Scientist: The target is a lipoprotein, or possibly one domain of it: MKHRYAMLLVLLLMTGCATSPQAPEPRELAMAAPPEQTLREVVGLLMEEGYVIRRADADQGRVEAVLARWPGYRVEVMVTPEGQGSRTSLTATRSGRPLPPHTLDPLLAELQRRVGLAPR

The starting minibinder is: QSFFEMDDADPELFDKLLADYQEKLEKAKSKKEKAKVRREFYEILDKKGFALIDKNGNKVPPSYDSEEKLLKQ

Predicted starting complex, target first:
Amino acid sequence: MKHRYAMLLVLLLMTGCATSPQAPEPRELAMAAPPEQTLREVVGLLMEEGYVIRRADADQGRVEAVLARWPGYRVEVMVTPEGQGSRTSLTATRSGRPLPPHTLDPLLAELQRRVGLAPR
Amino acid sequence: QSFFEMDDADPELFDKLLADYQEKLEKAKSKKEKAKVRREFYEILDKKGFALIDKNGNKVPPSYDSEEKLLKQ
């Protein structure tokens, strides 16, 4: 049992040097909705756009999704509390490589239209 | 529900199912057809062992909120 833990720890340490997320430039938006509502809308929007949800963790405010069509974008969304609303951070990769931060701006604009119309 | 994660025991099968899903989604001509294709896809995922699982280990049905929004359009 101890040797299995040590082998797992060594593997994690070897890959743990990359514990930081890939350094793509995230797109961040402030949303009027609270984090749980924002996260639900993120999940719904991604599914409508052809993504499949791989993970949605409301405690961490995290969603991971994969676009089912070419080019197969992988999207990670972080939703955190900010005042009475939330802050949404989006990053995208393809085949493990970061995409330019503007790649999914239309997705973010649609999300903002649905939940992020805070009083201007 | 505060958390769910797709059970992913067979990544190659999952990728194949994703490709089939995307093709059907592109061929769908209405938002109602797209919602039907999505519902059927998640039913296939469940049958193939790729169900969405919440923190309590319970299966989570496909998001009806997303389907309802599509039908409102």

Colleague: The structures and binding outcomes here are all computer predictions, not measurements.

Scientist: The first step makes Phe14Arg and Ala19Val in the binder's first helix. What happens?

Colleague: The starting binder cannot be placed reliably on the target, so its contacts are unknown. Predicted affinity falls. The mutant's placement is also uncertain, leaving the drop unexplained, and the start remains the current lead.

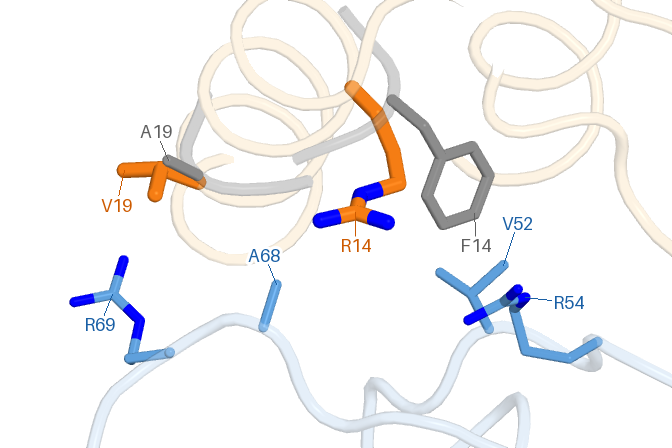
Binder mutations Phe14Arg and Ala19Val, with old side chains gray, new ones orange, and target Val52, Arg54, Ala68 and Arg69 blue. These views use one predicted model apiece and draw its polar contacts as dashes; some don't hold up in repeat predictions, and the text doesn't count them.

Scientist: What about Phe14Ile with Leu52Trp, in the binder's second strand?

Colleague: Neither original residue has known contacts. Predicted affinity falls again, with no dependable structure to say why, so both mutations are dropped.

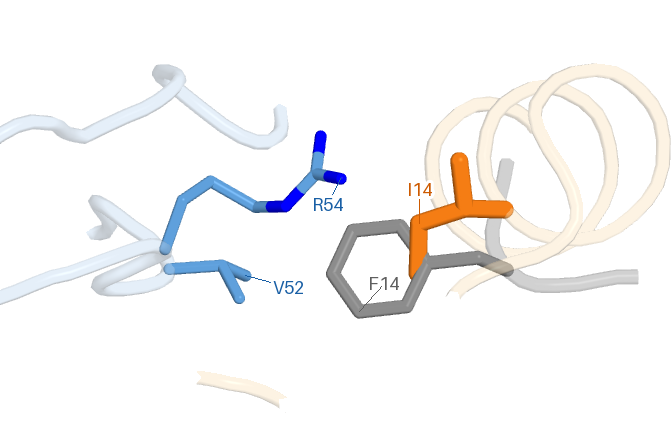
Binder mutation Phe14Ile with target Val52 and Arg54.

Scientist: And Lys55Val, in a binder loop?

Colleague: This lysine's partners are likewise unknown. Predicted affinity is about unchanged, and the binder still has no settled position. The current lead stays.

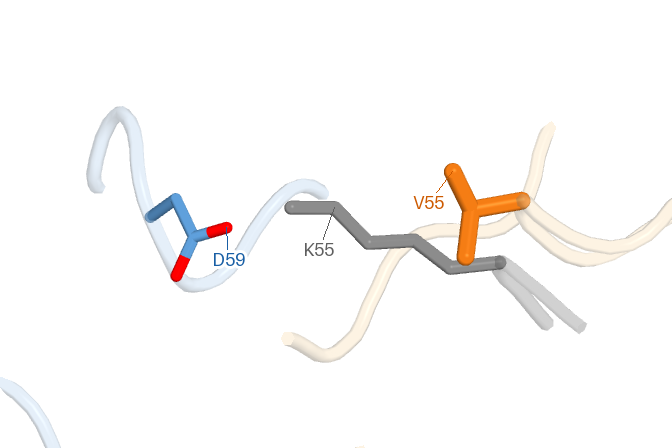
Binder mutation Lys55Val with target Asp59.

Scientist: How do Lys34Arg and Lys47Glu fare in the second helix?

Colleague: Neither lysine can be assigned a contact. Predicted affinity rises, and this becomes the current lead. Neither new side chain touches the target consistently, so their contacts don't explain the gain, and neither can take sole credit.

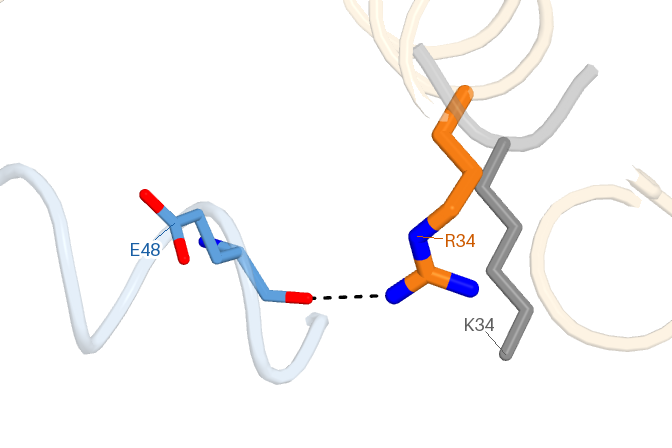
Binder mutation Lys34Arg with target Glu48.

Scientist: What does Glu67Ala do, in the loop near the binder's C-terminus?

Colleague: The glutamate has no lasting contact with the target. Predicted affinity rises, and the mutation is kept. Ala67 grazes target Met47, while binder Phe3 now rests against target Arg55. A small nonpolar residue probably suits the methionine's surroundings better than a charged one, which is costly to strip of water.

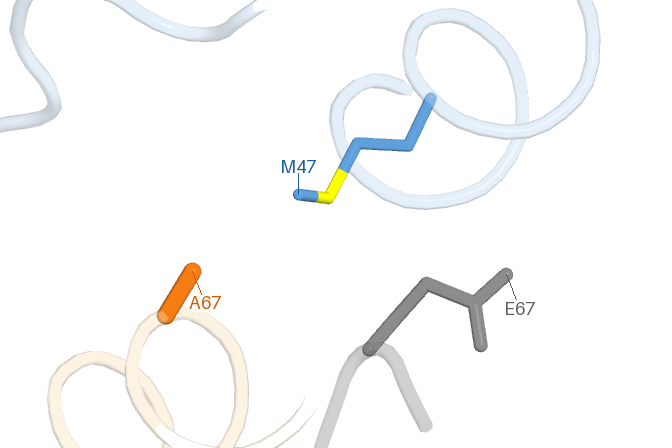
Binder mutation Glu67Ala with target Met47, the old binder overlaid on the new pose.

Scientist: Suppose Phe3Val in the first strand comes with Asp7Phe in the following loop.

Colleague: Binder Phe3 lies against target Arg55 and Asp57, and Asp7 just brushes target Arg54. Predicted affinity falls sharply, so the pair is discarded. The binder can no longer be placed reliably. Losing the broad aromatic face at position 3 may be responsible, though the added bulk at position 7 could be too.

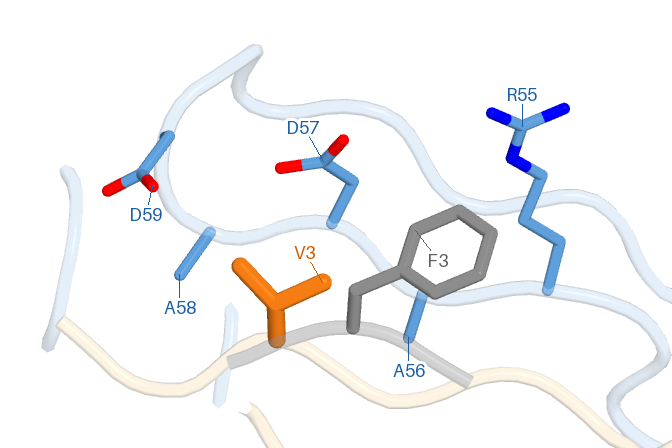
Binder mutation Phe3Val with target Arg55, Ala56, Asp57, Ala58 and Asp59.

Scientist: What comes of the loop mutation Pro62Arg?

Colleague: The proline makes no persistent contact. Predicted affinity rises, giving a new current lead. Arg62 hydrogen-bonds to the backbone of target Ile53, and binder Leu70 settles against target Met47. These additions seem to outweigh the packing lost between binder Met6 and target Val52, and between binder Phe14 and target Arg54.

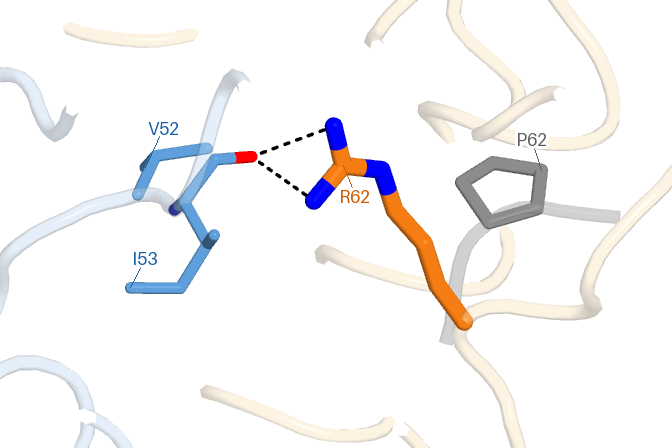
Binder mutation Pro62Arg with target Val52 and Ile53.

Scientist: And Phe3Tyr together with Asp7Pro?

Colleague: Binder Phe3 leans on target Arg55 and Asp57, while Asp7 has no regular partner. Predicted affinity rises, and both mutations join the current lead. Tyr3 sits against target Asp57, and Pro7 makes no stable contact. Tyrosine preserves the ring and proline may stiffen the loop, but the contacts don't reveal which helps.

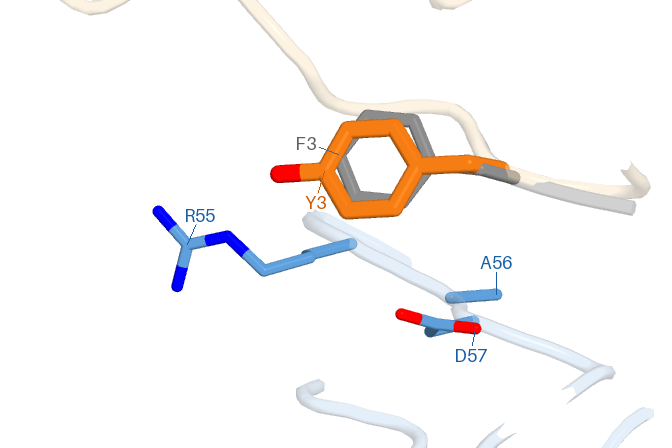
Binder mutation Phe3Tyr with target Arg55, Ala56 and Asp57.

Scientist: How does Leu70Ser turn out, in the C-terminal loop?

Colleague: The leucine presses against target Met47. Predicted affinity falls steeply, so leucine stays. Serine finds no lasting contact. Binder Tyr64 and Ala67 pick up target Gly44 and Met47 respectively, but binder Arg34, Arg38 and Ala67 lose target Glu48, Met47 and Val43. Leucine likely anchors this loop on the target helix through hydrophobic packing that a short polar side chain cannot supply.

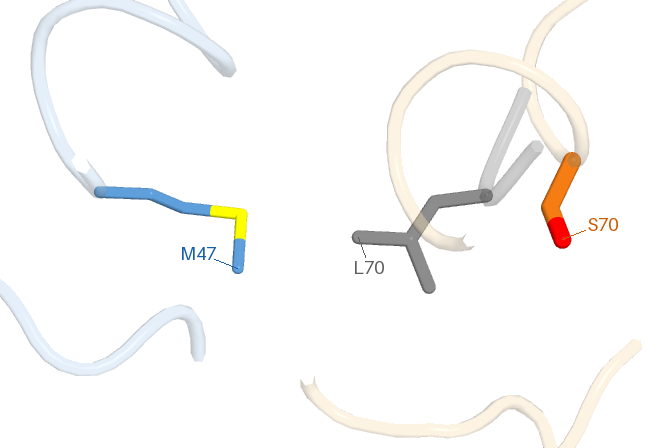
Binder mutation Leu70Ser with target Met47.

Scientist: What about Leu25Thr in the first helix, plus Ala67Val?

Colleague: Binder Leu25 skims target Gly50, and Ala67 nestles against target Arg40 and Val43. Predicted affinity falls, and neither is kept. Thr25 brushes target Arg69, while Val67 moves to target Met47. The binder's second helix gains hydrogen bonds to the target backbone, but its first helix loses packing against target Val52 and Val66. The branched valine may tilt the binder, although the threonine could also contribute.

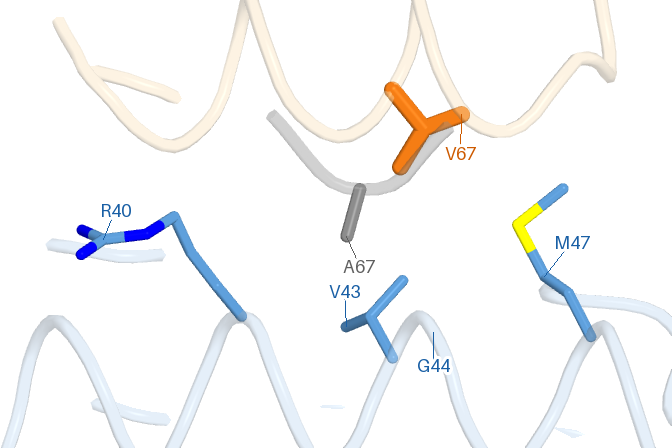
Binder mutation Ala67Val with target Arg40, Val43, Gly44 and Met47.

Scientist: What happens with Phe14Trp alone?

Colleague: In the current lead, Phe14 touches target Val52 and Val66. Predicted affinity holds roughly level, and phenylalanine is retained. Trp14 keeps only the Val52 contact, while binder Leu52 meets target Arg54. The position apparently tolerates a larger ring without benefiting from it.

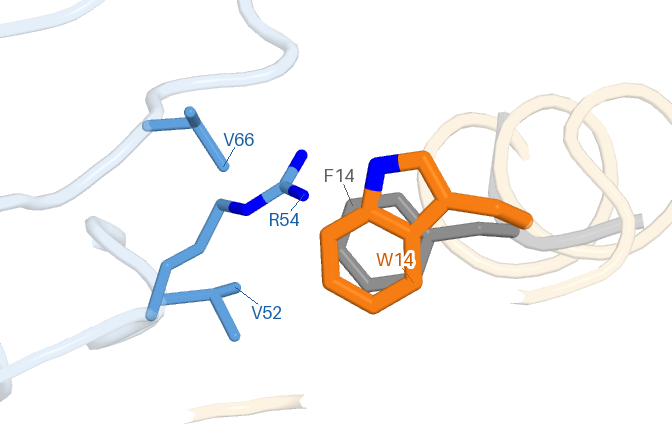
Binder mutation Phe14Trp with target Val52, Arg54 and Val66.

Scientist: The next step pairs Phe4Thr and Glu5Gln in the first strand. What follows?

Colleague: Binder Phe4 covers target Ile53 and Ala56 and shares a backbone hydrogen bond with Ala56. Glu5 lies along target Arg55, forming a salt bridge. Predicted affinity falls a long way, and the pair is rejected. No trustworthy placement remains, plausibly because a hydrophobic anchor and a charge pair vanish together.

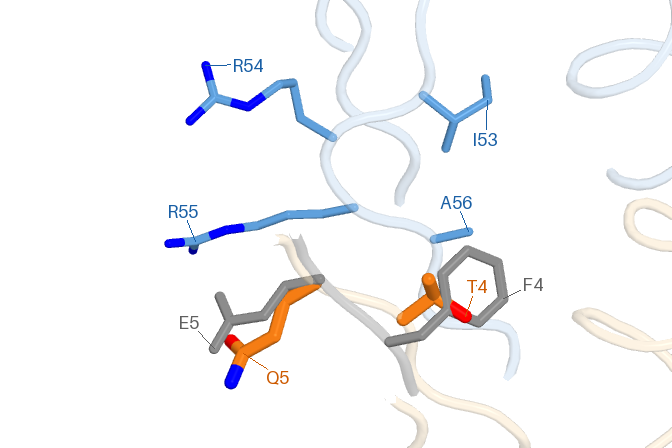
Binder mutations Phe4Thr and Glu5Gln with target Ile53, Arg54, Arg55 and Ala56.

Scientist: And the loop mutations Met6Ile and Pro61Thr?

Colleague: Binder Met6 contacts target Arg54, and their backbones hydrogen-bond. Pro61 has no consistent partner. Predicted affinity hardly moves, so the current lead stands. Ile6 keeps those interactions and adds a hydrogen bond from its backbone to Arg54, while Thr61 stays unengaged.

Elsewhere, binder Tyr3 bonds to target Arg55, Phe14 reaches target Arg54, Tyr42 trades target Met47 for Val52, and Arg62 loses target Ile53. These shifts may cancel, and position 6 probably works largely through its backbone.

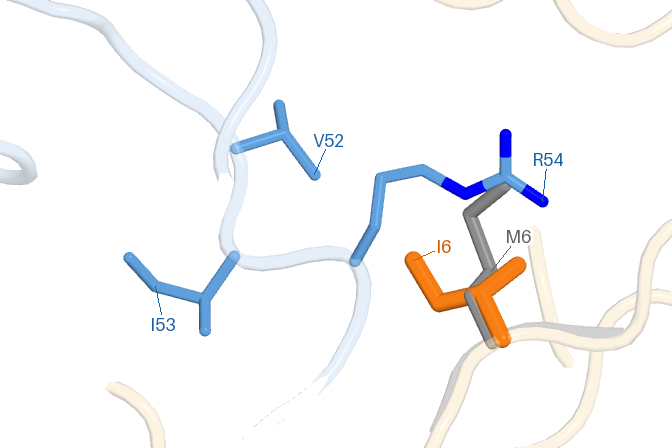
Binder mutation Met6Ile with target Val52, Ile53 and Arg54.

Scientist: What does Arg62Met do?

Colleague: The arginine donates a hydrogen bond to the backbone of target Ile53. Predicted affinity falls, and arginine stays. Methionine cannot donate that bond and finds no steady partner. Binder Ala67 and Leu70 also lose target Val43 and Met47. Since the previous step loses the same bond at little net cost, the loosened loop may matter as much as the bond itself.

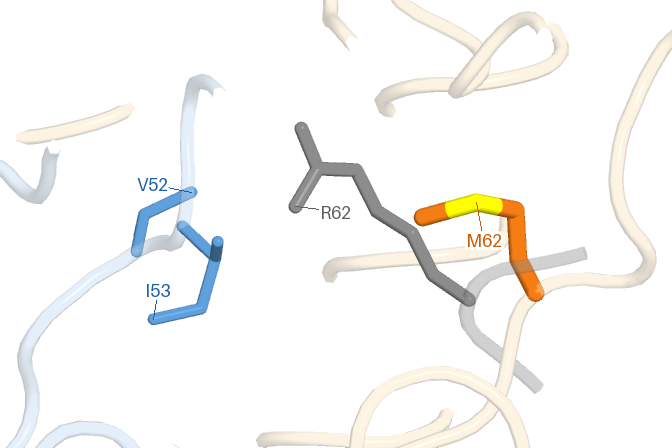
Binder mutation Arg62Met with target Val52 and Ile53.

Scientist: How about Glu5Ala by itself?

Colleague: Glu5 has that packing and salt bridge with target Arg55. Predicted affinity falls heavily, so the mutation is dropped. Ala5 only grazes target Ala56, and the binder shifts. Its Tyr3 and Phe4 move onto target Arg40, with Phe4 also reaching Val43, while the backbone bonds to target Ala56 and Ala58 and the contact with Asp57 disappear. The salt bridge likely holds the strand in register.

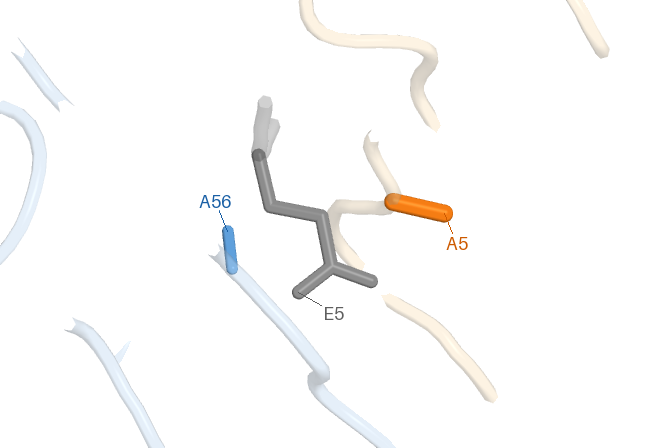
Binder mutation Glu5Ala with target Ala56, the old binder overlaid on the new pose.

Scientist: And Phe4Trp with Arg34Tyr?

Colleague: Binder Phe4 sits on target Ile53 and Ala56, and Arg34 now hydrogen-bonds to the backbone of target Glu48. Predicted affinity falls, and neither is adopted. Trp4 keeps its packing and backbone bond with Ala56 but swaps Ile53 for target Val43. Tyr34 bonds to the backbone of target Glu49.

Binder Tyr3 and Arg38 gain hydrogen bonds, yet Glu5 loses packing against target Arg55, and Leu18 and Tyr21 leave target Val52. Either new ring might nudge the binder off those surfaces.

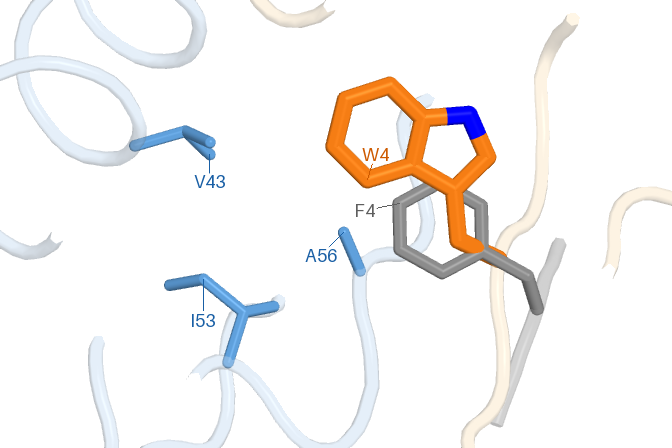
Binder mutation Phe4Trp with target Val43, Ile53 and Ala56.

Scientist: Which design is best overall?

Colleague: The one from step eight, carrying Phe3Tyr, Asp7Pro, Lys34Arg, Lys47Glu, Pro62Arg and Glu67Ala. Its predicted affinity is far above the start's, and its interface is modelled with confidence. Its sequence is: QSYFEMPDADPELFDKLLADYQEKLEKAKSKKERAKVRREFYEILDEKGFALIDKNGNKVPRSYDSAEKLLKQ

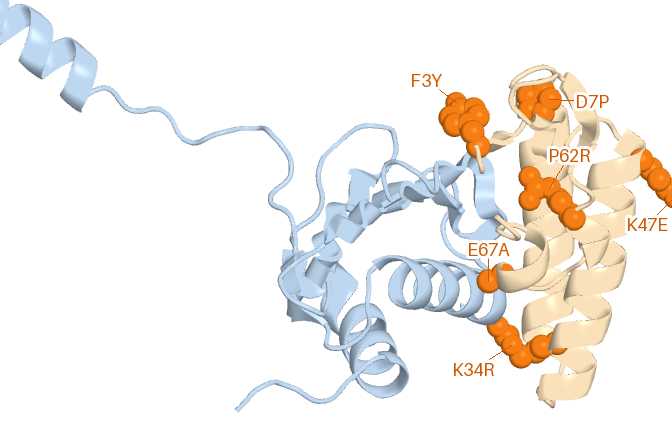
The whole final complex, with the target pale blue, the binder pale orange, and side chains that differ from the start as orange spheres.

Scientist: So what does this target want from a binder?

Colleague: The predictions favor a strand paired with the target's own, with binder Ser2, Phe4 and Met6 bonding backbone to backbone with target Ala58, Ala56 and Arg54. Aromatic rings at binder positions 3 and 4 supply packing, while acidic Glu5 and Asp8 meet target Arg55 and Arg54.

They also favor hydrophobic cover for two patches. Binder Phe14, Leu18, Tyr21 and Phe41 surround target Val52, while binder Tyr42, a small Ala67, Leu70 and Leu71 line the target helix bearing Leu39, Val43 and Met47. At the edges, binder Gln22, Arg34 and Arg62 hydrogen-bond to the target backbone.

Single mutations give the clearest support to Glu5, Arg62, Ala67 and Leu70. The predictions argue against removing the acid at 5 or the arginine at 62, restoring glutamate at 67, or making 70 small and polar. Less certainly, because those mutations come in pairs, they disfavor losing the rings at 3 and 4 or adding bulk at 4 and 67.